# Mutating a minibinder against VirG

The target is the regulatory protein VirG from Hyphomicrobiales.

Target sequence: MNEACKTVNVLIVDDDLAFIKTVELHLQRCDMSTTVAHTHAKALELREKREPDVIIASLDFDHSGGAEILRNLRDGGSIPIVVTGNHRSENDMLAWLEAGADEYLSKPLSMLELSMRINALVRRRLATSVQNQPKTESGRWLFGGWELRLRTRQLRHPSGRPVPLTKGEYTLLVAFLEAANQPLSREYLQRATRIHEDIFDRSVDVQVLRLRRKIEVDARAPQIIKTARGIGYVFSIDAKRAYTKSHGV

The binding site combines helical, strand and loop residues and is rich in arginine. The binder is a helical protein of 68 residues.

Starting sequence: SKEEERNRQLQKDYAELQRAIDEVRRSGGSAASVAHAMATLAEFVRRHPDQAEDQTLDLRDLIVEAAQ

Modelled complex:
Amino acid sequence: MNEACKTVNVLIVDDDLAFIKTVELHLQRCDMSTTVAHTHAKALELREKREPDVIIASLDFDHSGGAEILRNLRDGGSIPIVVTGNHRSENDMLAWLEAGADEYLSKPLSMLELSMRINALVRRRLATSVQNQPKTESGRWLFGGWELRLRTRQLRHPSGRPVPLTKGEYTLLVAFLEAANQPLSREYLQRATRIHEDIFDRSVDVQVLRLRRKIEVDARAPQIIKTARGIGYVFSIDAKRAYTKSHGV
Amino acid sequence: SKEEERNRQLQKDYAELQRAIDEVRRSGGSAASVAHAMATLAEFVRRHPDQAEDQTLDLRDLIVEAAQ
Repeated sequence: MNEACKTVNVLIVDDDLAFIKTVELHLQRCDMSTTVAHTHAKALELREKREPDVIIASLDFDHSGGAEILRNLRDGGSIPIVVTGNHRSENDMLAWLEAGADEYLSKPLSMLELSMRINALVRRRLATSVQNQPKTESGRWLFGGWELRLRTRQLRHPSGRPVPLTKGEYTLLVAFLEAANQPLSREYLQRATRIHEDIFDRSVDVQVLRLRRKIEVDARAPQIIKTARGIGYVFSIDAKRAYTKSHGV
Repeated sequence: SKEEERNRQLQKDYAELQRAIDEVRRSGGSAASVAHAMATLAEFVRRHPDQAEDQTLDLRDLIVEAAQ
């Protein structure tokens, strides 16, 4: 009922029938439409024909070049790709992210986490489909009179005063802004704040407290980043992605 | 810097709380482990008074869940 003007379409690329069934059932209960490809060739056909909003791909099946199919699925498009697999090493995960995956989730998956990540990726894509605006780190986020400039990673108070952010605080704030009004789990936030090998704060609760100290009027009674009990946290005010002419003063 | 020292103390104090919660799980919810974790949470809140009430309640819920 909320904002449901368009059904999210998910392309599932996997040959594991039990996994596919589990994912389909869960996503359909989330009012998402699913399309399944059991081969790489079919995945490419359906990507073109159906233009899915998100692709969930297992890149381990049949050994026919997982990195190549990922590049082909990515080629010429901005459709978010979530890679799933049984890879146990961080080097394997980083290799898939470098090849173009937007997310990597190791099996066995939390279906709740999967649907939340899909919603976050779709919301990000919808924000950029206000059009002709690059998906790069250009532009800015506006929320509650605050401004986060993405190119410079600079946060500004409503008075215009700059407020410094650590790398972890910046990535956490961006994760919240991209998923405004959606409850996010601690596990999701932990993964969203890891980039490559740089893990300098493993506690989401600590990072949230530090961020609240910087952006809340009273961190004891937060109005922007609220606790979603039993889940994690939610960014609870409107956030808008805006693009200013960075070439014109 | 004073902010860096405060952040390090916050991380250290949270790590103690995490270990106490892990001990609740490891012990199968023993009364001693639950009492220790609740005391650790109370001390965490005392040391970091800008902790949001909802976050504190959620951490308390984690201790209860770990005991089950």

All structures and changes in binding described here come from calculation, not experiment. Each variant is compared with the parent sequence, the best design up to that point. Residues numbered above 68 belong to the target, and the rest to the binder.

## N7D/Q51I/A52D

Asn7 lies in helix 1, and Gln51 and Ala52 in the loop before helix 3. Their contacts are unknown because the starting design cannot be docked reliably. The variant is predicted to bind much more tightly and becomes the parent sequence.

Asp52 forms a salt bridge with Arg212, hydrogen-bonds to Thr227 and rests against Pro222. Ile51 grazes Leu209, while Asp7 lies against Arg210, near the like-charged Glu169. Added negative charge plausibly suits this basic surface, although the mutations cannot be credited separately.

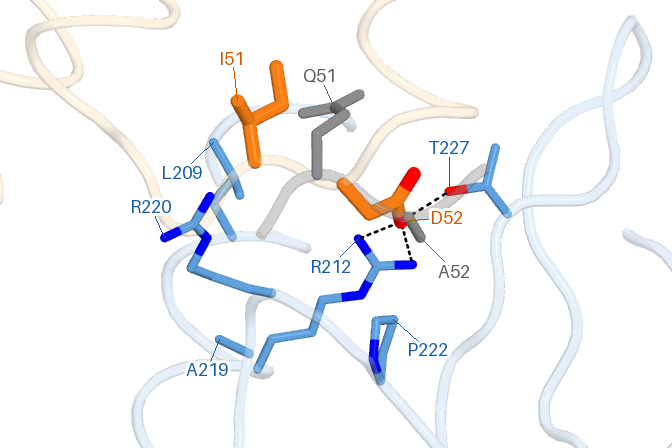
A52D and Q51I near Leu209, Arg212 and Thr227, with old side chains gray, new ones orange and target residues blue. The close-ups each come from a single predicted structure, whose polar contacts are dashed; the text goes by what most predictions agree on, which may be fewer bonds.

## L10M/D58G

Leu10, in helix 1, packs against Val206 and Leu209. Asp58, in helix 3, pairs with Arg186 and Arg229 and hydrogen-bonds to the Gly230 backbone. The calculation strongly disfavors this variant. Met10 shifts toward Arg213, and Gly58 loses the salt bridges and hydrogen bond, probably the greater cost.

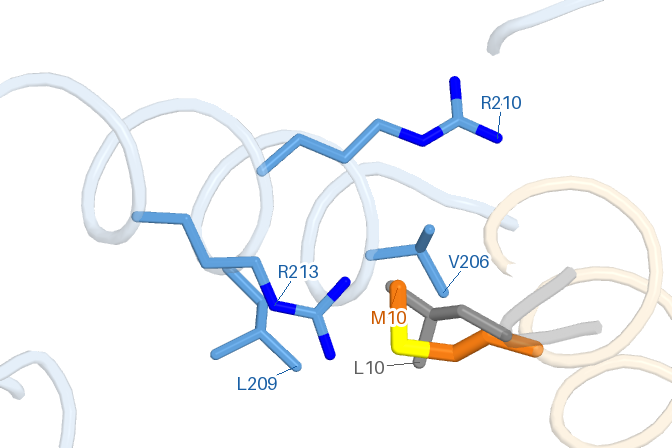
L10M with Val206, Leu209, Arg210 and Arg213.

## Y14S/D54S

Tyr14, in helix 1, covers Ser203, Asp205 and Val206 and hydrogen-bonds to Asp205. Asp54, in helix 3, touches Thr227 and Arg229. A weaker binder is expected. Ser54 keeps only Thr227, and Ser14 hardly reaches the target, suggesting that the ring's packing and hydrogen bond are missed.

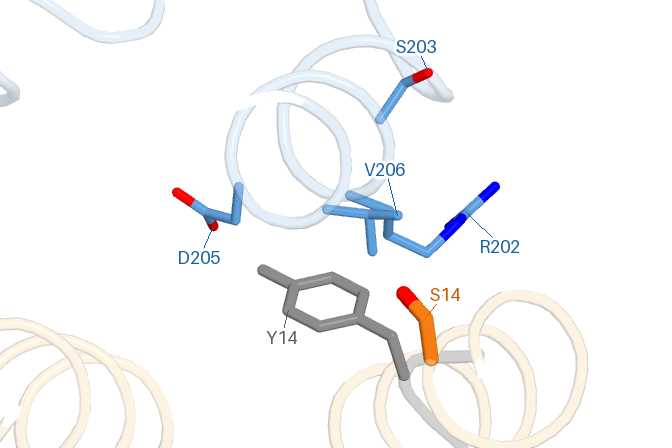
Y14S with Arg202, Ser203, Asp205 and Val206.

## D52R

Asp52 links the binder's loop to Arg212, Pro222 and Thr227. Reversing its charge is computed to be highly unfavorable, and no reliable complex emerges. Repulsion from Arg212 probably replaces the salt bridge.

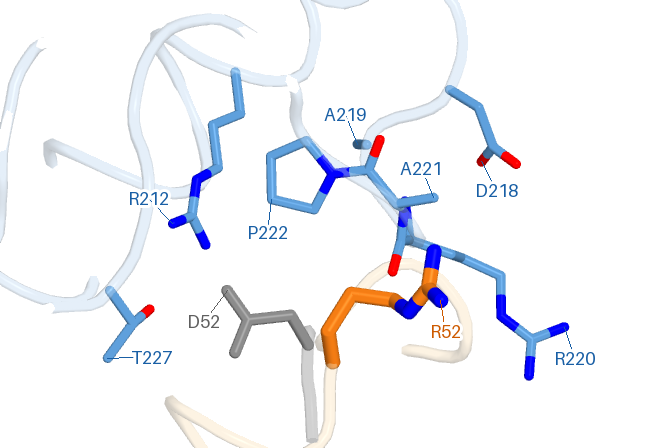
D52R overlaid on the parent's pose, near Arg212, Arg220 and Thr227.

## Y14H/D50H

Tyr14 hydrogen-bonds to Asp205, while the loop residue Asp50 pairs with Arg213 and touches Ala219. The variant is predicted to bind far more weakly, with no dependable pose. Histidine has neither tyrosine's reach nor aspartate's charge, and either loss could be responsible.

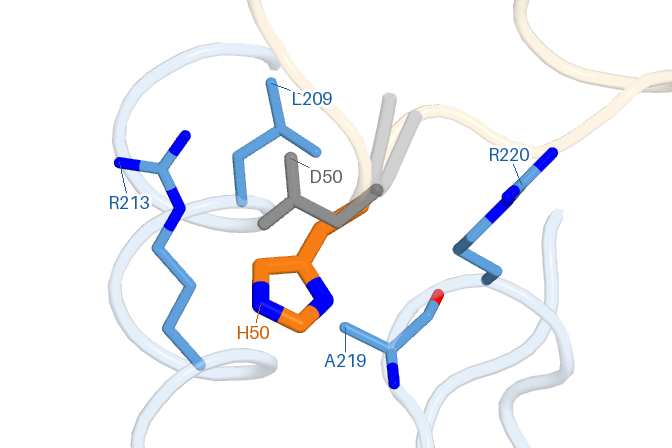
D50H overlaid on the parent's pose, near Arg213 and Ala219.

## L10W/D52W/L57Y

Leu10 meets Val206 and Leu209, Asp52 pairs with Arg212, and Leu57 in helix 3 leans on Arg229. These aromatic replacements are strongly disfavored by the calculation, which finds no convincing placement. The rings may crowd the interface, and tryptophan cannot preserve the salt bridge.

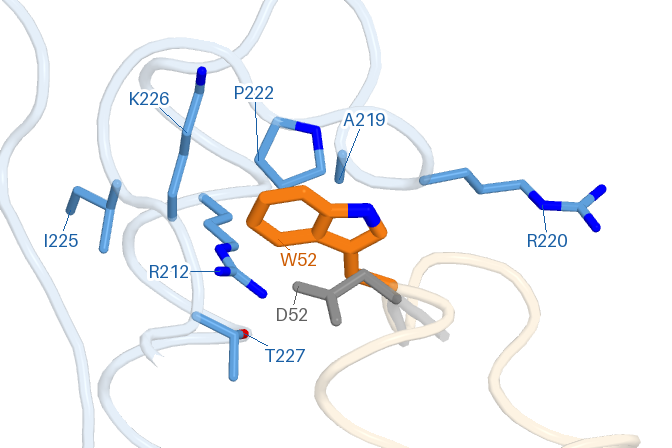
D52W overlaid on the parent's pose, near Arg212, Pro222 and Thr227.

## D54T/L57W

Asp54 and Leu57 both touch Arg229, and Asp54 also meets Thr227. The pair of mutations is computed to be unfavorable. The new side chains keep these contacts and the loop gains some packing, but Asp58 loses its salt bridge to Arg229, which may explain the decline.

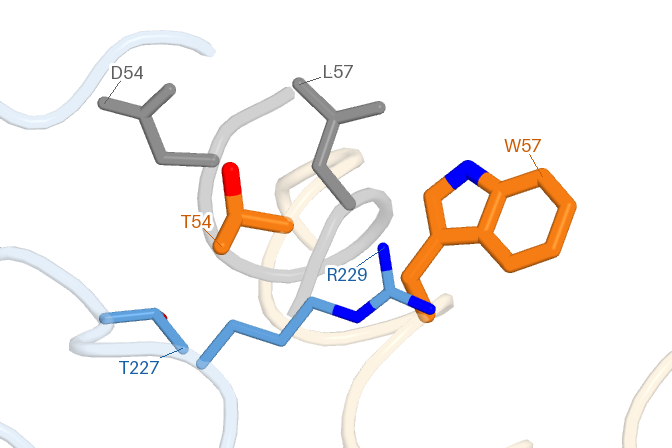
D54T and L57W with Thr227 and Arg229.

## D50E

Asp50 touches Ala219 and pairs with Arg213. Lengthening it by one methylene is predicted to weaken binding. Glu50 retains both interactions and reaches Leu209, as does the binder's Phe44, so the contacts offer no clear explanation.

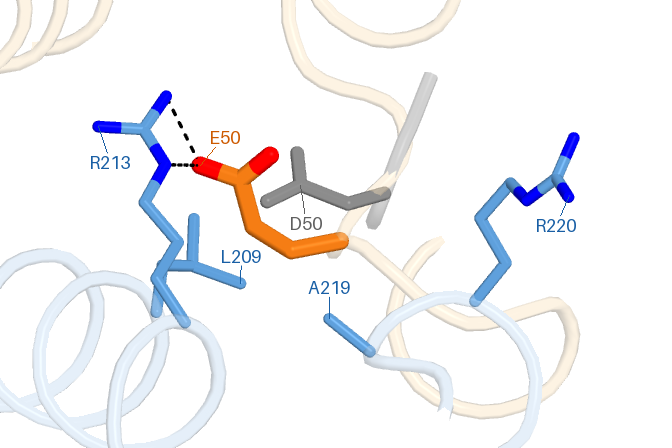
D50E with Leu209, Arg213, Ala219 and Arg220.

## Q55L

Gln55, in helix 3, lies against Leu209, Thr227 and Tyr233 and hydrogen-bonds to Arg212 and Tyr233. The calculation favors leucine, and the variant becomes the parent sequence.

Leu55 keeps only the Leu209 contact, and Ile51 now settles against that residue too. A snug nonpolar cluster may be worth more than the lost hydrogen bonds, whose formation requires polar groups to shed water.

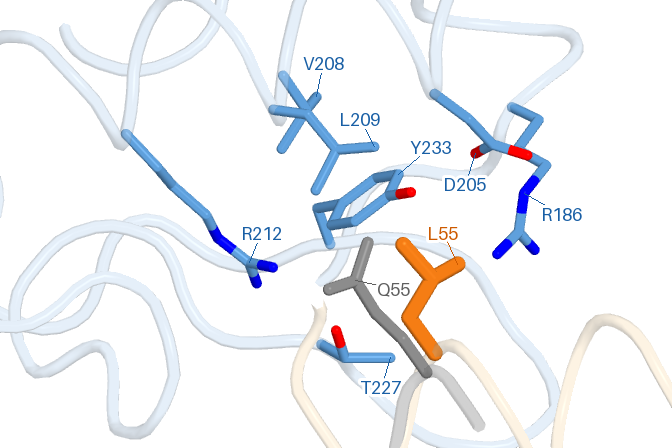
Q55L with Leu209, Arg212, Thr227 and Tyr233.

## L10I

Leu10 spans Val206 and Leu209. With its isomer in place, the design is expected to be a weaker binder. Ile10 retains Leu209 but loses Val206, perhaps because it branches closer to the backbone.

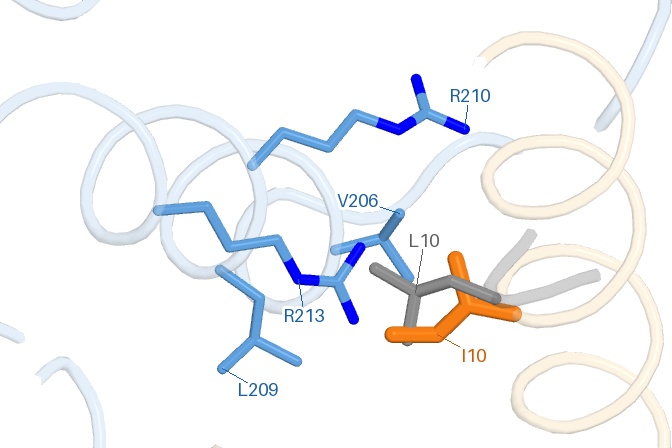
L10I with Val206, Leu209, Arg210 and Arg213.

## D50S/L55G

Asp50 pairs with Arg213, and Leu55 rests on Leu209. Predicted binding is much weaker. The binder shifts position: residue 50 touches Ala219 and makes a backbone hydrogen bond to Arg212, while Gly55 merely brushes Thr227. Losing both the salt bridge and the leucine packing is the likely cause.

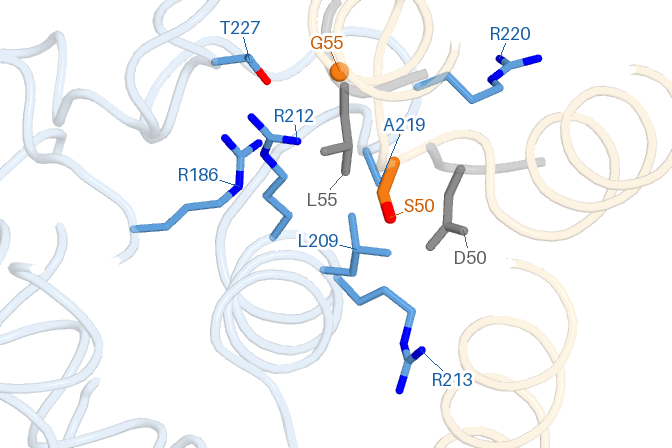
D50S and L55G with Leu209, Arg212, Arg213 and Thr227.

## L10N/L55D/D58M

Leu10 and Leu55 flank Leu209, while Asp58 bridges Arg186 and Arg229. The combination is computed to be very unfavorable and yields no trustworthy pose. It probably mismatches both surfaces, offering polar groups to the hydrophobic patch and an uncharged chain to the arginines.

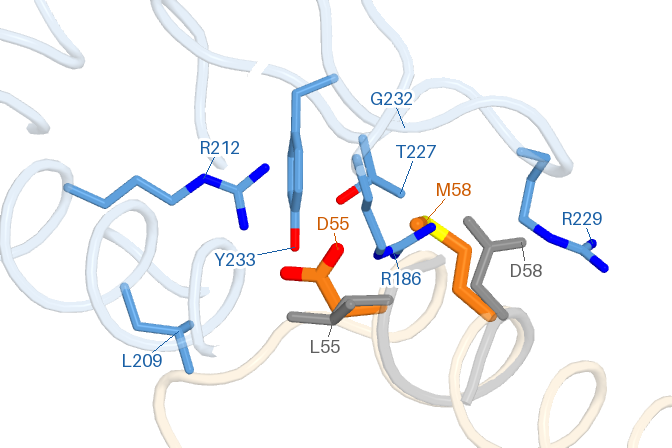
D58M and L55D overlaid on the parent's pose, near Arg186, Leu209 and Arg229.

## L55I

Leu55 contacts Leu209. Isoleucine here is predicted to bind far more weakly, even though it touches Thr227 and Tyr233 as well as Leu209. The contacts do not account for this, but a β-branched side chain may fit this helical position poorly.

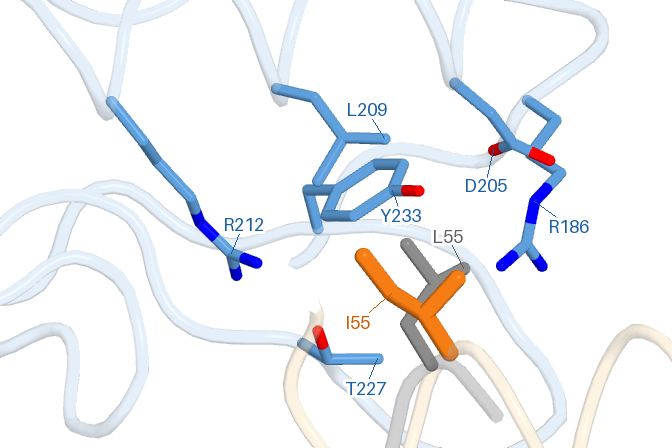
L55I with Leu209, Arg212, Thr227 and Tyr233.

## L10F/R19Q/L59S

Leu10 sits against Val206 and Leu209, Arg19 in helix 1 has no persistent target contact, and Leu59 in helix 3 grazes Asp205. A much weaker binder is expected, and its placement is uncertain. Phe10 may be too bulky, or Ser59 may loosen the binder's own packing.

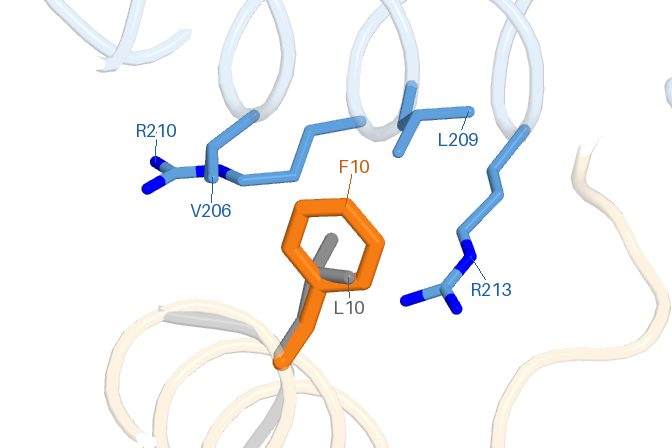
L10F overlaid on the parent's pose, near Val206 and Leu209.

## P49D/D54A

The loop residue Pro49 brushes Arg220, and Asp54 touches Thr227 and Arg229. This variant is predicted to bind more tightly and becomes the parent sequence.

Asp49 still only brushes Arg220, and Ala54 keeps just Thr227, so no new contact explains the gain. Alanine may stabilize helix 3, while Asp49 preserves the overall negative charge. Serine and threonine at position 54 appeared in disfavored variants, but always alongside other mutations.

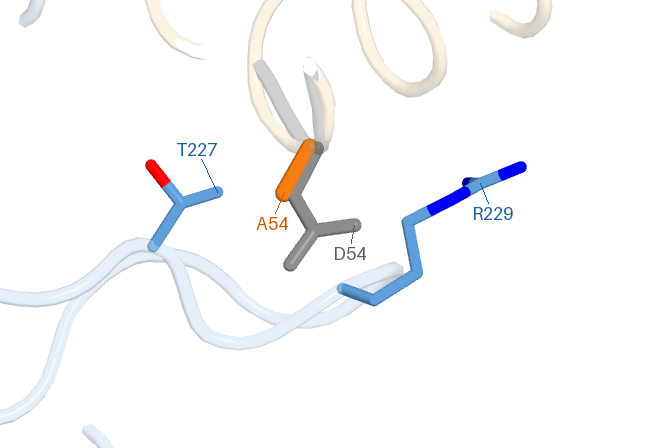
D54A near Thr227 and Arg229, with the old binder overlaid on the new pose.

## E4Y/Q11T/L55S

In helix 1, Glu4 has no lasting target contact and Gln11 hydrogen-bonds to Arg210, while Leu55 meets Leu209. The calculation disfavors the variant. Tyr4 finds no steady partner, Thr11 only skims Val206, and Ser55 hydrogen-bonds to Thr227. That bond and a new salt bridge from Asp7 to Arg210 apparently fail to offset the lost interactions.

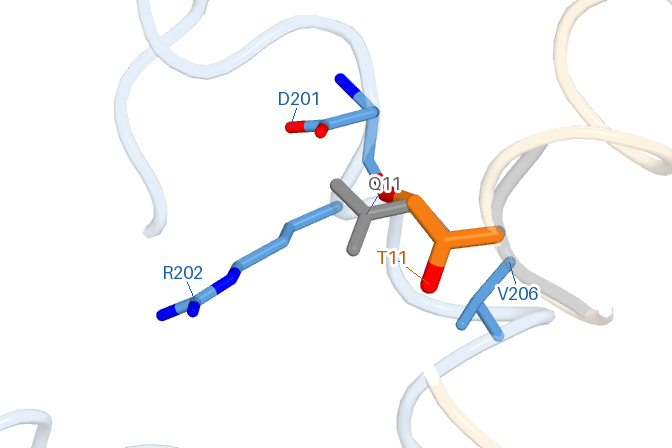
Q11T near Asp201, Arg202 and Val206, with the old binder overlaid on the new pose.

## What the predictions favor

The best design carries N7D/P49D/Q51I/A52D/D54A/Q55L. It has a confidently modelled interface and is predicted to bind far more tightly than the starting design.

Final sequence: SKEEERDRQLQKDYAELQRAIDEVRRSGGSAASVAHAMATLAEFVRRHDDIDEALTLDLRDLIVEAAQ

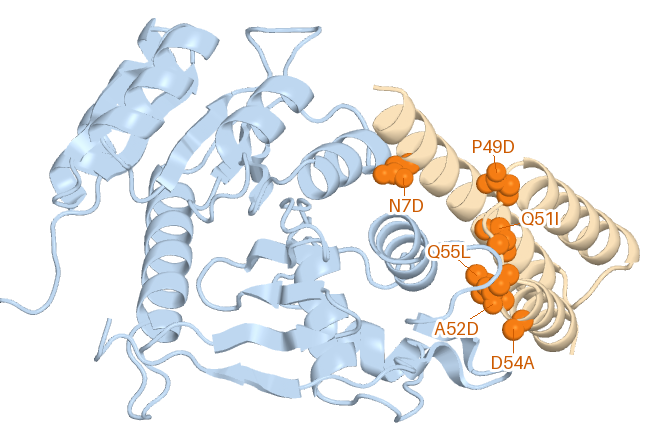
The final complex, with the target pale blue, the binder pale orange and side chains that differ from the start as orange spheres.

The predictions favor a hydrophobic center surrounded by acidic residues. Leu10, Ile51 and Leu55 gather around the target's Leu209, with Leu10 also covering Val206. Leucine is preferred at positions 10 and 55, where even isoleucine is disfavored. Nearby, Tyr14 supplies a ring and a hydrogen bond to Asp205, and Gln11 hydrogen-bonds to Arg210.

Around this center, carboxylates meet the target's arginines: Asp7 and Asp50 pair with Arg213, Asp52 with Arg212, Asp58 with Arg186 and Arg229, and Asp61 with Arg229. Aspartate is favored over glutamate at position 50, and alanine is accommodated at 54.

The calculations argue against positive charge at position 52. Less directly, since the mutations came in groups, they discourage removing the acids at 50 and 58, shrinking Tyr14, placing aromatic rings at 10, or putting polar residues at 10 and 55. Additional contacts alone do not ensure tighter predicted binding.